Student: What surface does this nanobody cover on its target, a CENP-V/GFA domain-containing protein from Rhodobacterales?

Target: MTQKYSGGCKCGNISYTVNGEVQWKVSCHCNWCQTSSGAAFRTFVLFNESDLEISGDTLKSYEDNGTEHGRPMINQFCSECGTQLGIKVPSMDARHIALGTLDQRKEIEIKDNIWWQESLDFVSFPSNSDVYKTGFWNGTGERILKP

Starting binder: DVQLVESGGGLVQAGGSLRVSCAASGRITDDNLMGWFRQAPGKEREFVAAIDLKHEITYYADSVKGRFTISRDSAKNTVYLQMNSLKPEDTAVYYCAATSEYDMWGFDDEDIYDYWGQGTQVTVSS

This is the structural model for those sequences.
């Protein structure tokens, strides 16, 4: 078993394969994730860069240097269909893949929610989820529920 | 209480390799972030690398990316820093640090690290 995951954009011009395990799976509710996606929050599956192969000539990048946390965030998307593939963070040796582009997305259970302090009022989560006020989290950290 | 003990420092010629390790004792769990900082004489302490123990997501300063590799022993509370293609400017005291609570964007901010080791000297001769 050499290839465990795969995915791509809506039009099929971009495709990727992953030969490795999921490192982290998380929903982020920060203002940046809301605005940059146009959605209520973004959900990612993180893979090690070395396990991920992306192909296709329509992959475009937008580097946003004006983020609230002060780090450049690189949004990657398909220039033909607009599908957001994920985020690249220059100092991380991991790739944030948008859950909706993953062929195996129905096998993924998301339990971690970060930046809840900026979440929209209508958003809720399963009762066994871990919810964090900011990008701060741990297995023993404070669990914060949105009223 | 957490104690961190570095080892493996030493003298190495430029272009060479060296591996330092950090053993943690006390209340360290897979929920911790552990990292390496370094301080050259007369300079401020700077971030080198960090690893999220639960997810094994790794972070690197631009100056070491591609040359240094942080890893952990999954059976132990020990992290390693493999330093390849060493340069004289890598000469510094290398400090291990840990915290159980972290902002994923704050991994290079030394103020979030609650525990620190005594440091191990790495000297790269030209």
């Amino acid at each position: 078993m050499t290839q465990k995951y795969s995915g791509g954009c809506k039009c099929g011009n971009i495709s990727y394969t992953v030969n490795g395990e999921v490192q982290w799976k998380v929903s982020c509710h920060c203002n940046w994730c809301q605005t940059s996606s146009g959605a209520a929050f973004r959900t990612f599956v993180l893979f090690n860069e070395s396990d991920l192969e992306i192909s296709g000539d329509t992959l475009k990048s937008y580097e946003d240097n004006g983020t609230e946390h002060g780090r450049p965030m690189i949004n990657q998307f398909c220039s033909e269909c607009g599908t957001q593939l994920g985020i690249k963070v220059p100092s991380m040796d991991a790739r944030h893949i948008a859950l909706g582009t993953l062929d195996q997305r129905k096998e993924i259970e998301i339990k971690d929610n970060i930046w809840w302090q900026e979440s929209l009022d209508f958003v809720s989560f399963p009762s066994n989820s871990d919810v964090y006020k900011t990008g701060f989290w741990n297995g023993t950290g404070e669990r914060i529920l949105k009223p | 209480d957490v104690q961190l003990v570095e080892s493996g420092g030493g003298l190495v010629q430029a272009g060479g390799s060296l591996r330092v390790s950090c053993a943690a004792s006390g209340r360290i769990t897979d929920d911790n972030l552990m990292g390496w900082f370094r301080q050259a004489p007369g300079k401020e302490r700077e971030f080198v690398a960090a690893i999220d123990l639960k997810h094994e997501i790794t972070y690197y300063a631009d100056s070491v990316k591609g040359r240094f590799t942080i890893s952990r022993d999954s059976a132990k509370n020990t992290v390693y820093l493999q330093m390849n293609s060493l340069k004289p400017e890598d000469t510094a005291v290398y400090y291990c640090a840990a915290t159980s609570e972290y902002d994923m964007w704050g991994f290079d901010d030394e103020d979030i690290y609650d525990y620190w080791g005594q440091g191990t000297q790495v000297t790269v001769s030209s």

Tutor: A patch of strands and loops. The binder's CDR2 lies along target Gln23, Trp24, Met92 and Asp93, while CDR3 reaches from target Arg71 to Trp137. Numbering is sequential along each chain. All structures and outcomes here are computed, not measured.

Student: Imagine S100T/E101N. Binder Ser100 grazes target Trp137, and Glu101 grazes Trp137 and Asn138. How would affinity compare?

Tutor: Predicted affinity is higher, so this becomes the working design. Thr100's backbone hydrogen-bonds to target Asn138, and Asn101 to the backbone of Gly139, though binder Tyr102 loses its hydrogen bonding to Trp137. The pair may fit this loop more closely, but neither swap can be credited alone.

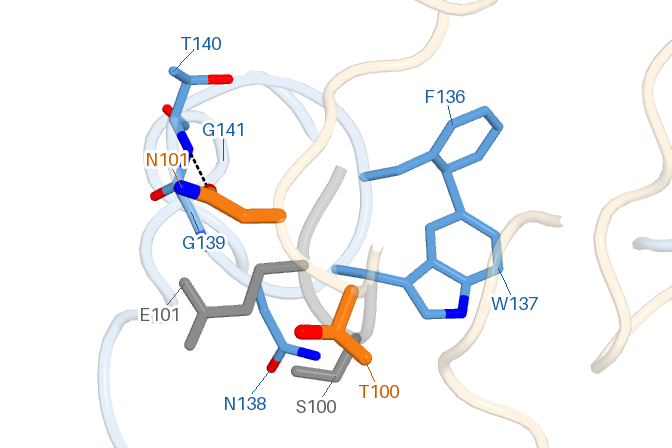
S100T/E101N beside target Trp137, Asn138 and Gly139, with old side chains gray, new ones orange and target residues blue. Dashes in these pictures mark polar contacts in a single prediction; the text goes by what most predictions agree on, which may be fewer bonds.

Student: Suppose we introduce D103R/D108V. Asp103 brushes target Phe136, and Asp108 forms a salt bridge with Arg71. What happens?

Tutor: Binding is expected to weaken sharply, and no reliable complex emerges. Valine cannot keep the salt bridge, and arginine adds positive charge near an already positive partner, so either could contribute.

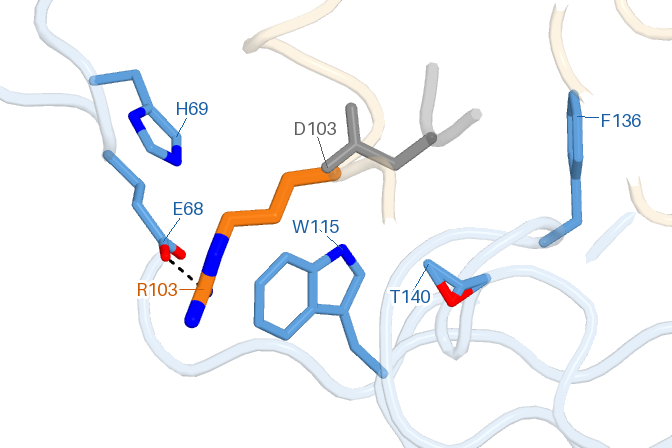
D103R with target Glu68, His69, Trp115 and Phe136.

Student: Tyr102 lightly touches the target loop around Trp137, and Phe107 rests on Arg71 and Ser91. How does binding compare following Y102G/F107P?

Tutor: It is predicted to be far worse, with no dependable placement. Two aromatic rings disappear, and both glycine and proline may reshape CDR3.

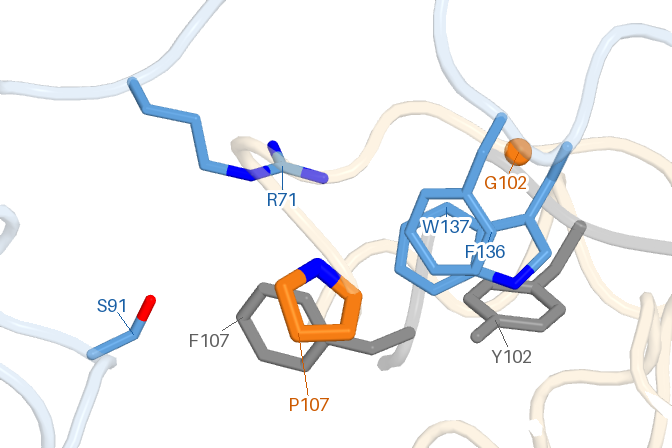
Y102G/F107P with target Arg71, Ser91, Phe136 and Trp137.

Student: Is K54R/I57Y/Y102R/W105D likely to be harmful? Lys54 and Tyr102 skim target Trp137, Ile57 meets Gln23, Trp24 and Met92, and Trp105 lies against His69, Arg71, Met73 and Val89.

Tutor: Yes, severely, in the prediction, and the binder's position becomes uncertain. Trading tryptophan's broad face for a small acid is a plausible cause, though the other swaps cloud the picture.

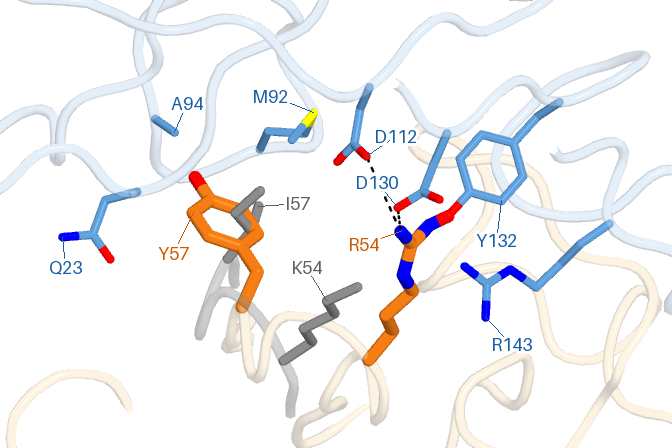
I57Y and K54R with target Gln23, Met92, Ala94 and Asp112.

Student: Is I57F/W105L an upgrade? It changes those same Ile57 and Trp105 contacts while keeping both residues hydrophobic.

Tutor: No, a large predicted downgrade, without a trustworthy complex. Hydrophobicity alone seems insufficient: phenylalanine may crowd its site, or leucine may cover too little of tryptophan's.

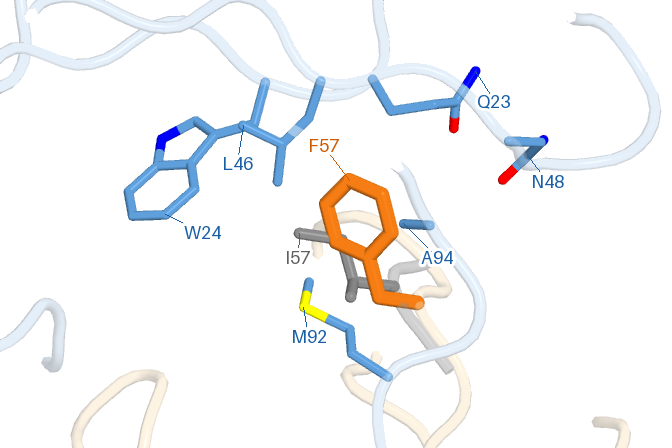
I57F with target Gln23, Trp24, Leu46 and Met92.

Student: Asp31 grazes target Asn138, Asp52 lies against Trp137, Asp103 brushes Phe136, and Asp108 pairs with Arg71. Is the binder worse after D31Y/D52S/D103A/D108N?

Tutor: Yes, it is modelled as much worse, with no convincing binding mode. Four negative charges go together, including the salt bridge partner, so the loss cannot be traced to one.

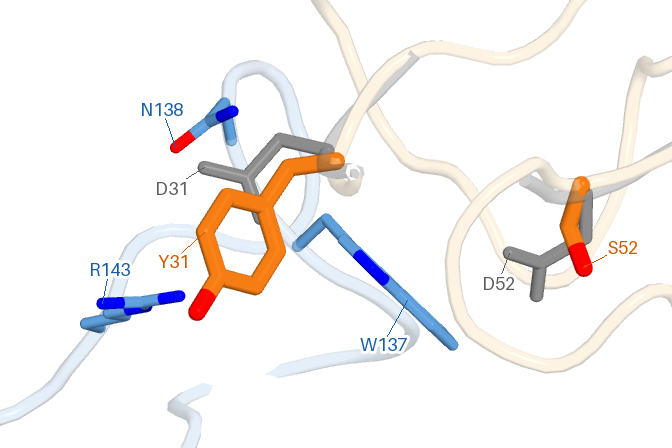
D31Y and D52S laid onto the earlier design's pose, with target Trp137, Asn138 and Arg143.

Student: Imagine only D31P/Y102H differs. Asp31 and Tyr102 both make light contact around target Asn138. Where would affinity stand?

Tutor: Far lower by prediction, and the docking is unreliable. Such faint contacts hardly explain that. Proline might distort CDR1, or the smaller, more polar histidine might suit the target's aromatic loop poorly.

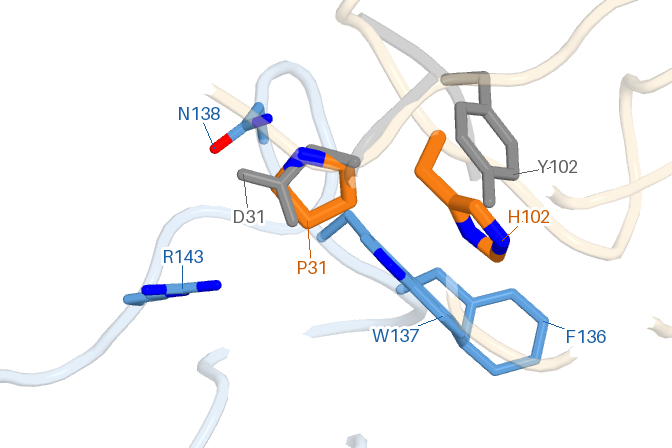
D31P/Y102H laid onto the earlier design's pose, with target Phe136, Trp137 and Asn138.

Student: Suppose we make N101Q/Y102K. Asn101 hydrogen-bonds to target Gly139, and Tyr102 skims Phe136 and Trp137. What would binding do?

Tutor: It would probably weaken greatly, and no settled pose appears. Glutamine's extra length could misplace the hydrogen bond, while lysine puts a flexible, charged chain where a ring was.

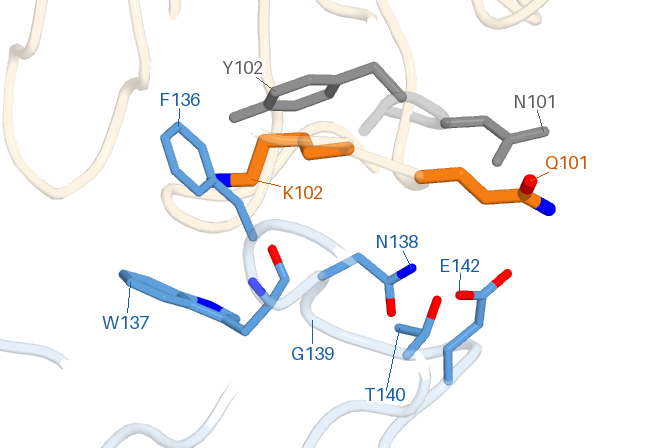
N101Q/Y102K with target Phe136, Trp137, Asn138 and Gly139.

Student: His55 touches target Trp24 and Trp137, hydrogen-bonding to the former. Thr58 pairs backbones with Asp93, Tyr102 skims Trp137, and Gly106 has no lasting contact. How does the binder fare following H55R/T58S/Y102F/G106T?

Tutor: It is predicted to bind better, and all four swaps enter the working design. Arg55 lies against both tryptophans without the hydrogen bond, Ser58 keeps the backbone pairing, Phe102 settles against Trp137, and Thr106 makes no steady contact. Binder Asp103 gains target Trp137, Met104 gains Met92, and Ile57 trades Trp24 and Met92 for Ala94. Arginine and phenylalanine both stack well on tryptophan, which may help, but no swap is isolated.

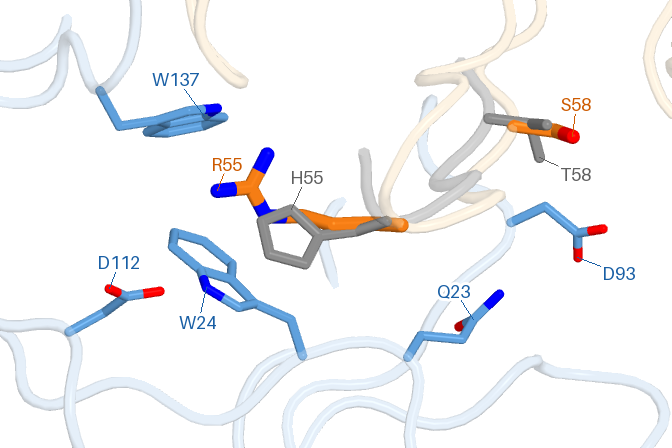
H55R and T58S with target Trp24, Asp93, Asp112 and Trp137.

Student: Is I57V/F107L likely to hurt? Ile57 now meets target Gln23 and Ala94, and Phe107 rests on Arg71 and Ser91.

Tutor: Yes, the expected harm is large, and the binder cannot be placed with confidence. Both swaps look conservative, but each shrinks a contacting side chain, and leucine lacks a ring to lay against arginine.

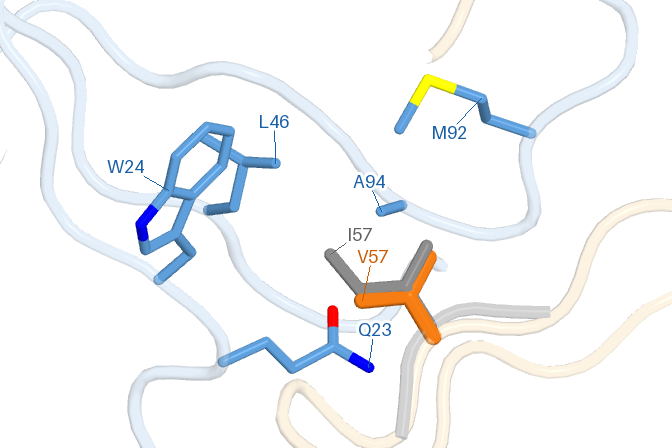
I57V laid onto the earlier design's pose, with target Gln23, Trp24, Met92 and Ala94.

Student: Would N32H/M34I/E56T/N101R be an upgrade? Asn32 and Met34 have no steady target contact, Glu56's backbone hydrogen-bonds to Gln23, and Asn101 now leans on Phe136.

Tutor: More of a sidegrade in the prediction, so the working design stays. His32 and Ile34 still make no lasting contact, Thr56 only grazes target Gln23 and Asn48, and Arg101 keeps Phe136. Binder Asp31 gains contact with Asn138 as Thr100 loses its bond there. These positions seem tolerant, unless the effects cancel.

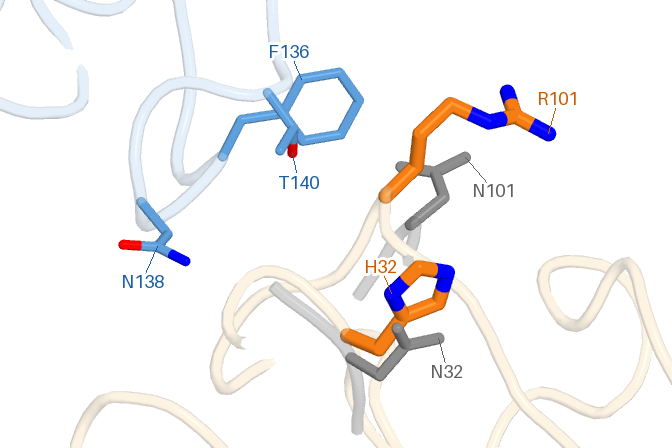
N101R and N32H with target Phe136, Asn138 and Thr140.

Student: Asp103 lies along target Gly135, Phe136 and Trp137, and Met104 touches Met92. Is the binder worse after D103I/M104W?

Tutor: Yes, much worse, as modelled. Trp104 reaches target Met92 and His96, but Ile103 only brushes Gly135 and Phe136. Binder Glu56 and Thr100 lose their backbone hydrogen bonds, and Ile57 leaves Ala94. The added bulk may push the partners out of register.

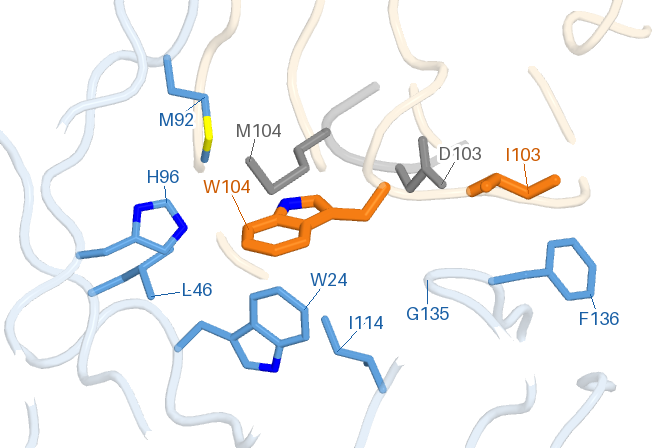
D103I/M104W with target Met92, His96, Gly135 and Phe136.

Student: Imagine R55L/D103P/F107A/D108N. Arg55 touches target Trp24 and Trp137, Asp103 follows the Phe136 loop, and Phe107 and Asp108 both hold Arg71. How would affinity compare?

Tutor: Computed affinity is far lower, with no credible complex. Arg71 loses its neighbouring ring and its countercharge together, a likely cost, though leucine or proline could matter too.

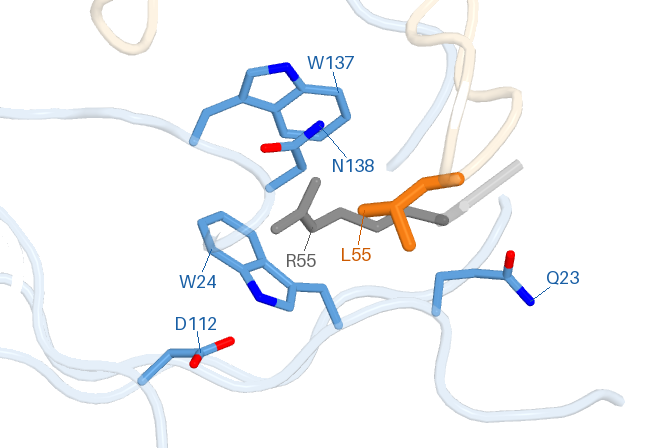
R55L with target Trp24, Asp112 and Trp137.

Student: Suppose N101T/F102V goes in, where Asn101 leans on target Phe136 and Phe102 on Trp137. What happens to binding?

Tutor: It is expected to weaken substantially. Thr101 just skims target Phe136 and Thr140, and Val102 contacts Phe136 instead of Trp137. Binder Arg55 gains a salt bridge to Asp112 and Trp105 reaches Trp115, but Ile57 loses Ala94 and Met104 loses Met92. Since position 101 has tolerated arginine, I suspect the missing ring.

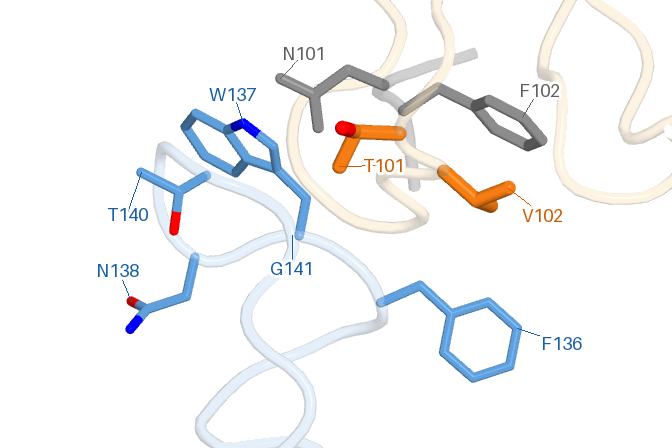
N101T/F102V with target Phe136, Trp137 and Thr140.

Student: How does the binder compare following N101E alone, which replaces that asparagine beside target Phe136?

Tutor: It is predicted to bind comparably, and the swap is not kept. Glu101 only grazes target Gly139, and binder Thr100 loses its bond to Asn138. Apparently neither that bond nor asparagine itself is essential in this background.

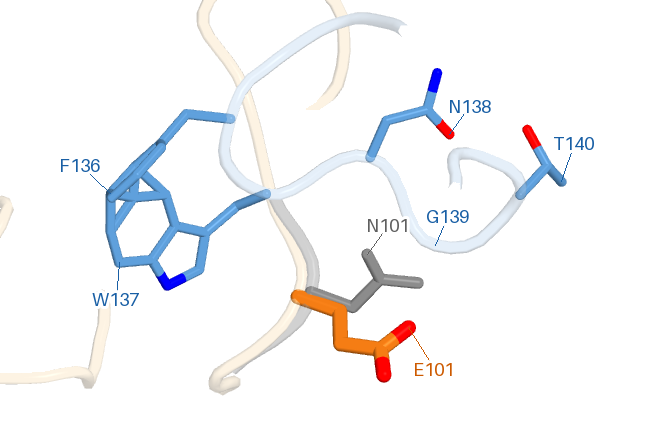
N101E with target Phe136, Asn138 and Gly139.

Student: Is S58G likely to be harmful? Ser58 pairs its backbone with that of target Asp93.

Tutor: No, it is predicted to be beneficial, and it joins the working design. Gly58 keeps the pairing and adds further backbone hydrogen bonding to Asp93, while binder Asp103 loses Trp137. This swap stands alone, so it earns the credit. Having no side chain probably lets the backbone approach more favorably.

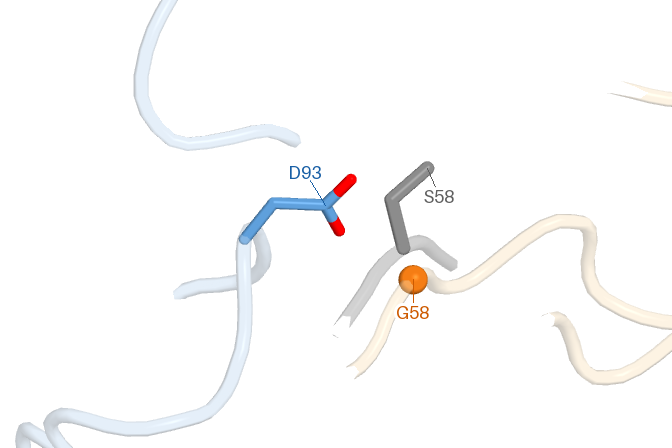
S58G with target Asp93.

Student: Tyr59 touches target Met92, Asn101 now hydrogen-bonds to Asn138, Phe102 rests on Trp137, and Met104 nestles among Met73, Val89 and Met92. Is Y59F/N101H/F102L/M104D an upgrade?

Tutor: No, a steep predicted downgrade. Phe59 keeps target Met92 and Leu102 touches Phe136 and Trp137, but His101 loses steady contact and Asp104 only skims Arg71, Met92 and His96. Binder Glu56 and Ile57 let go of Gln23, and Gly58 loses its added bonding. Putting a charge in a hydrophobic patch is a likely culprit, though it is not isolated.

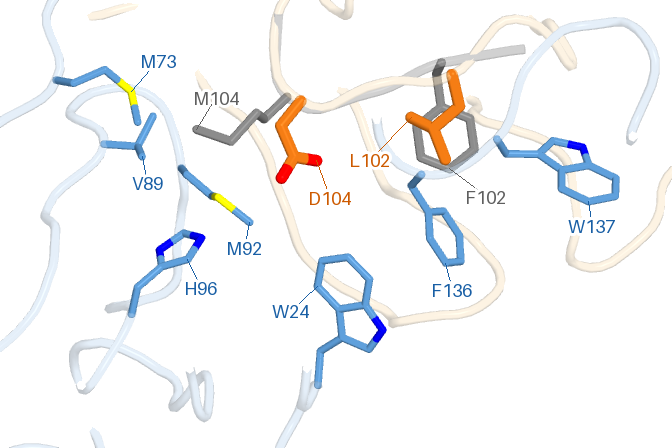
M104D and F102L with target Met73, Val89, Met92 and Trp137.

Student: Which design comes out best overall?

Tutor: The one carrying H55R/T58G/S100T/E101N/Y102F/G106T. It is predicted to bind far better than the start, with moderate confidence in its interface.

Final binder: DVQLVESGGGLVQAGGSLRVSCAASGRITDDNLMGWFRQAPGKEREFVAAIDLKREIGYYADSVKGRFTISRDSAKNTVYLQMNSLKPEDTAVYYCAATTNFDMWTFDDEDIYDYWGQGTQVTVSS

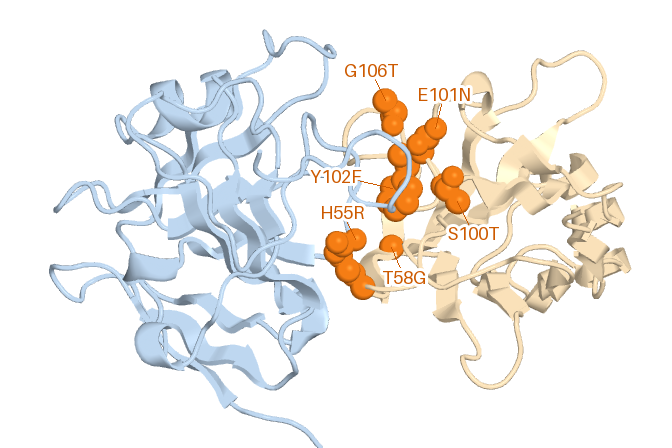
The whole final complex, with the target pale blue, the binder pale orange and side chains that differ from the start as orange spheres.

Student: So what does this target want from a binder?

Tutor: The predictions favor backbone pairing along target Ser91 and Asp93, supplied by binder Tyr60 and Gly58, with glycine's advantage over serine the cleanest evidence. Nearby, binder Ile57 fits against Gln23 and Ala94, Tyr59 covers Met92, and Lys65 hydrogen-bonds to the target backbone.

They also favor flat side chains against the target's tryptophans: binder Phe102 on Trp137, and Arg55 on Trp24 and Trp137, with a salt bridge to Asp112. Binder Asp103 lies along Gly135 and Phe136, and Met104 gives the Met73, Val89 and Met92 patch a flexible hydrophobic partner. Target Arg71 is best served by the rings of binder Trp105 and Phe107 and the charge of Asp108.

Position 101 has some freedom. The predictions argue against removing the rings at 102, 105 or 107, dropping the acids at 103 or 108, resizing Ile57, or adding bulk or charge at 104. Those warnings all come from combined swaps, so each is an inference.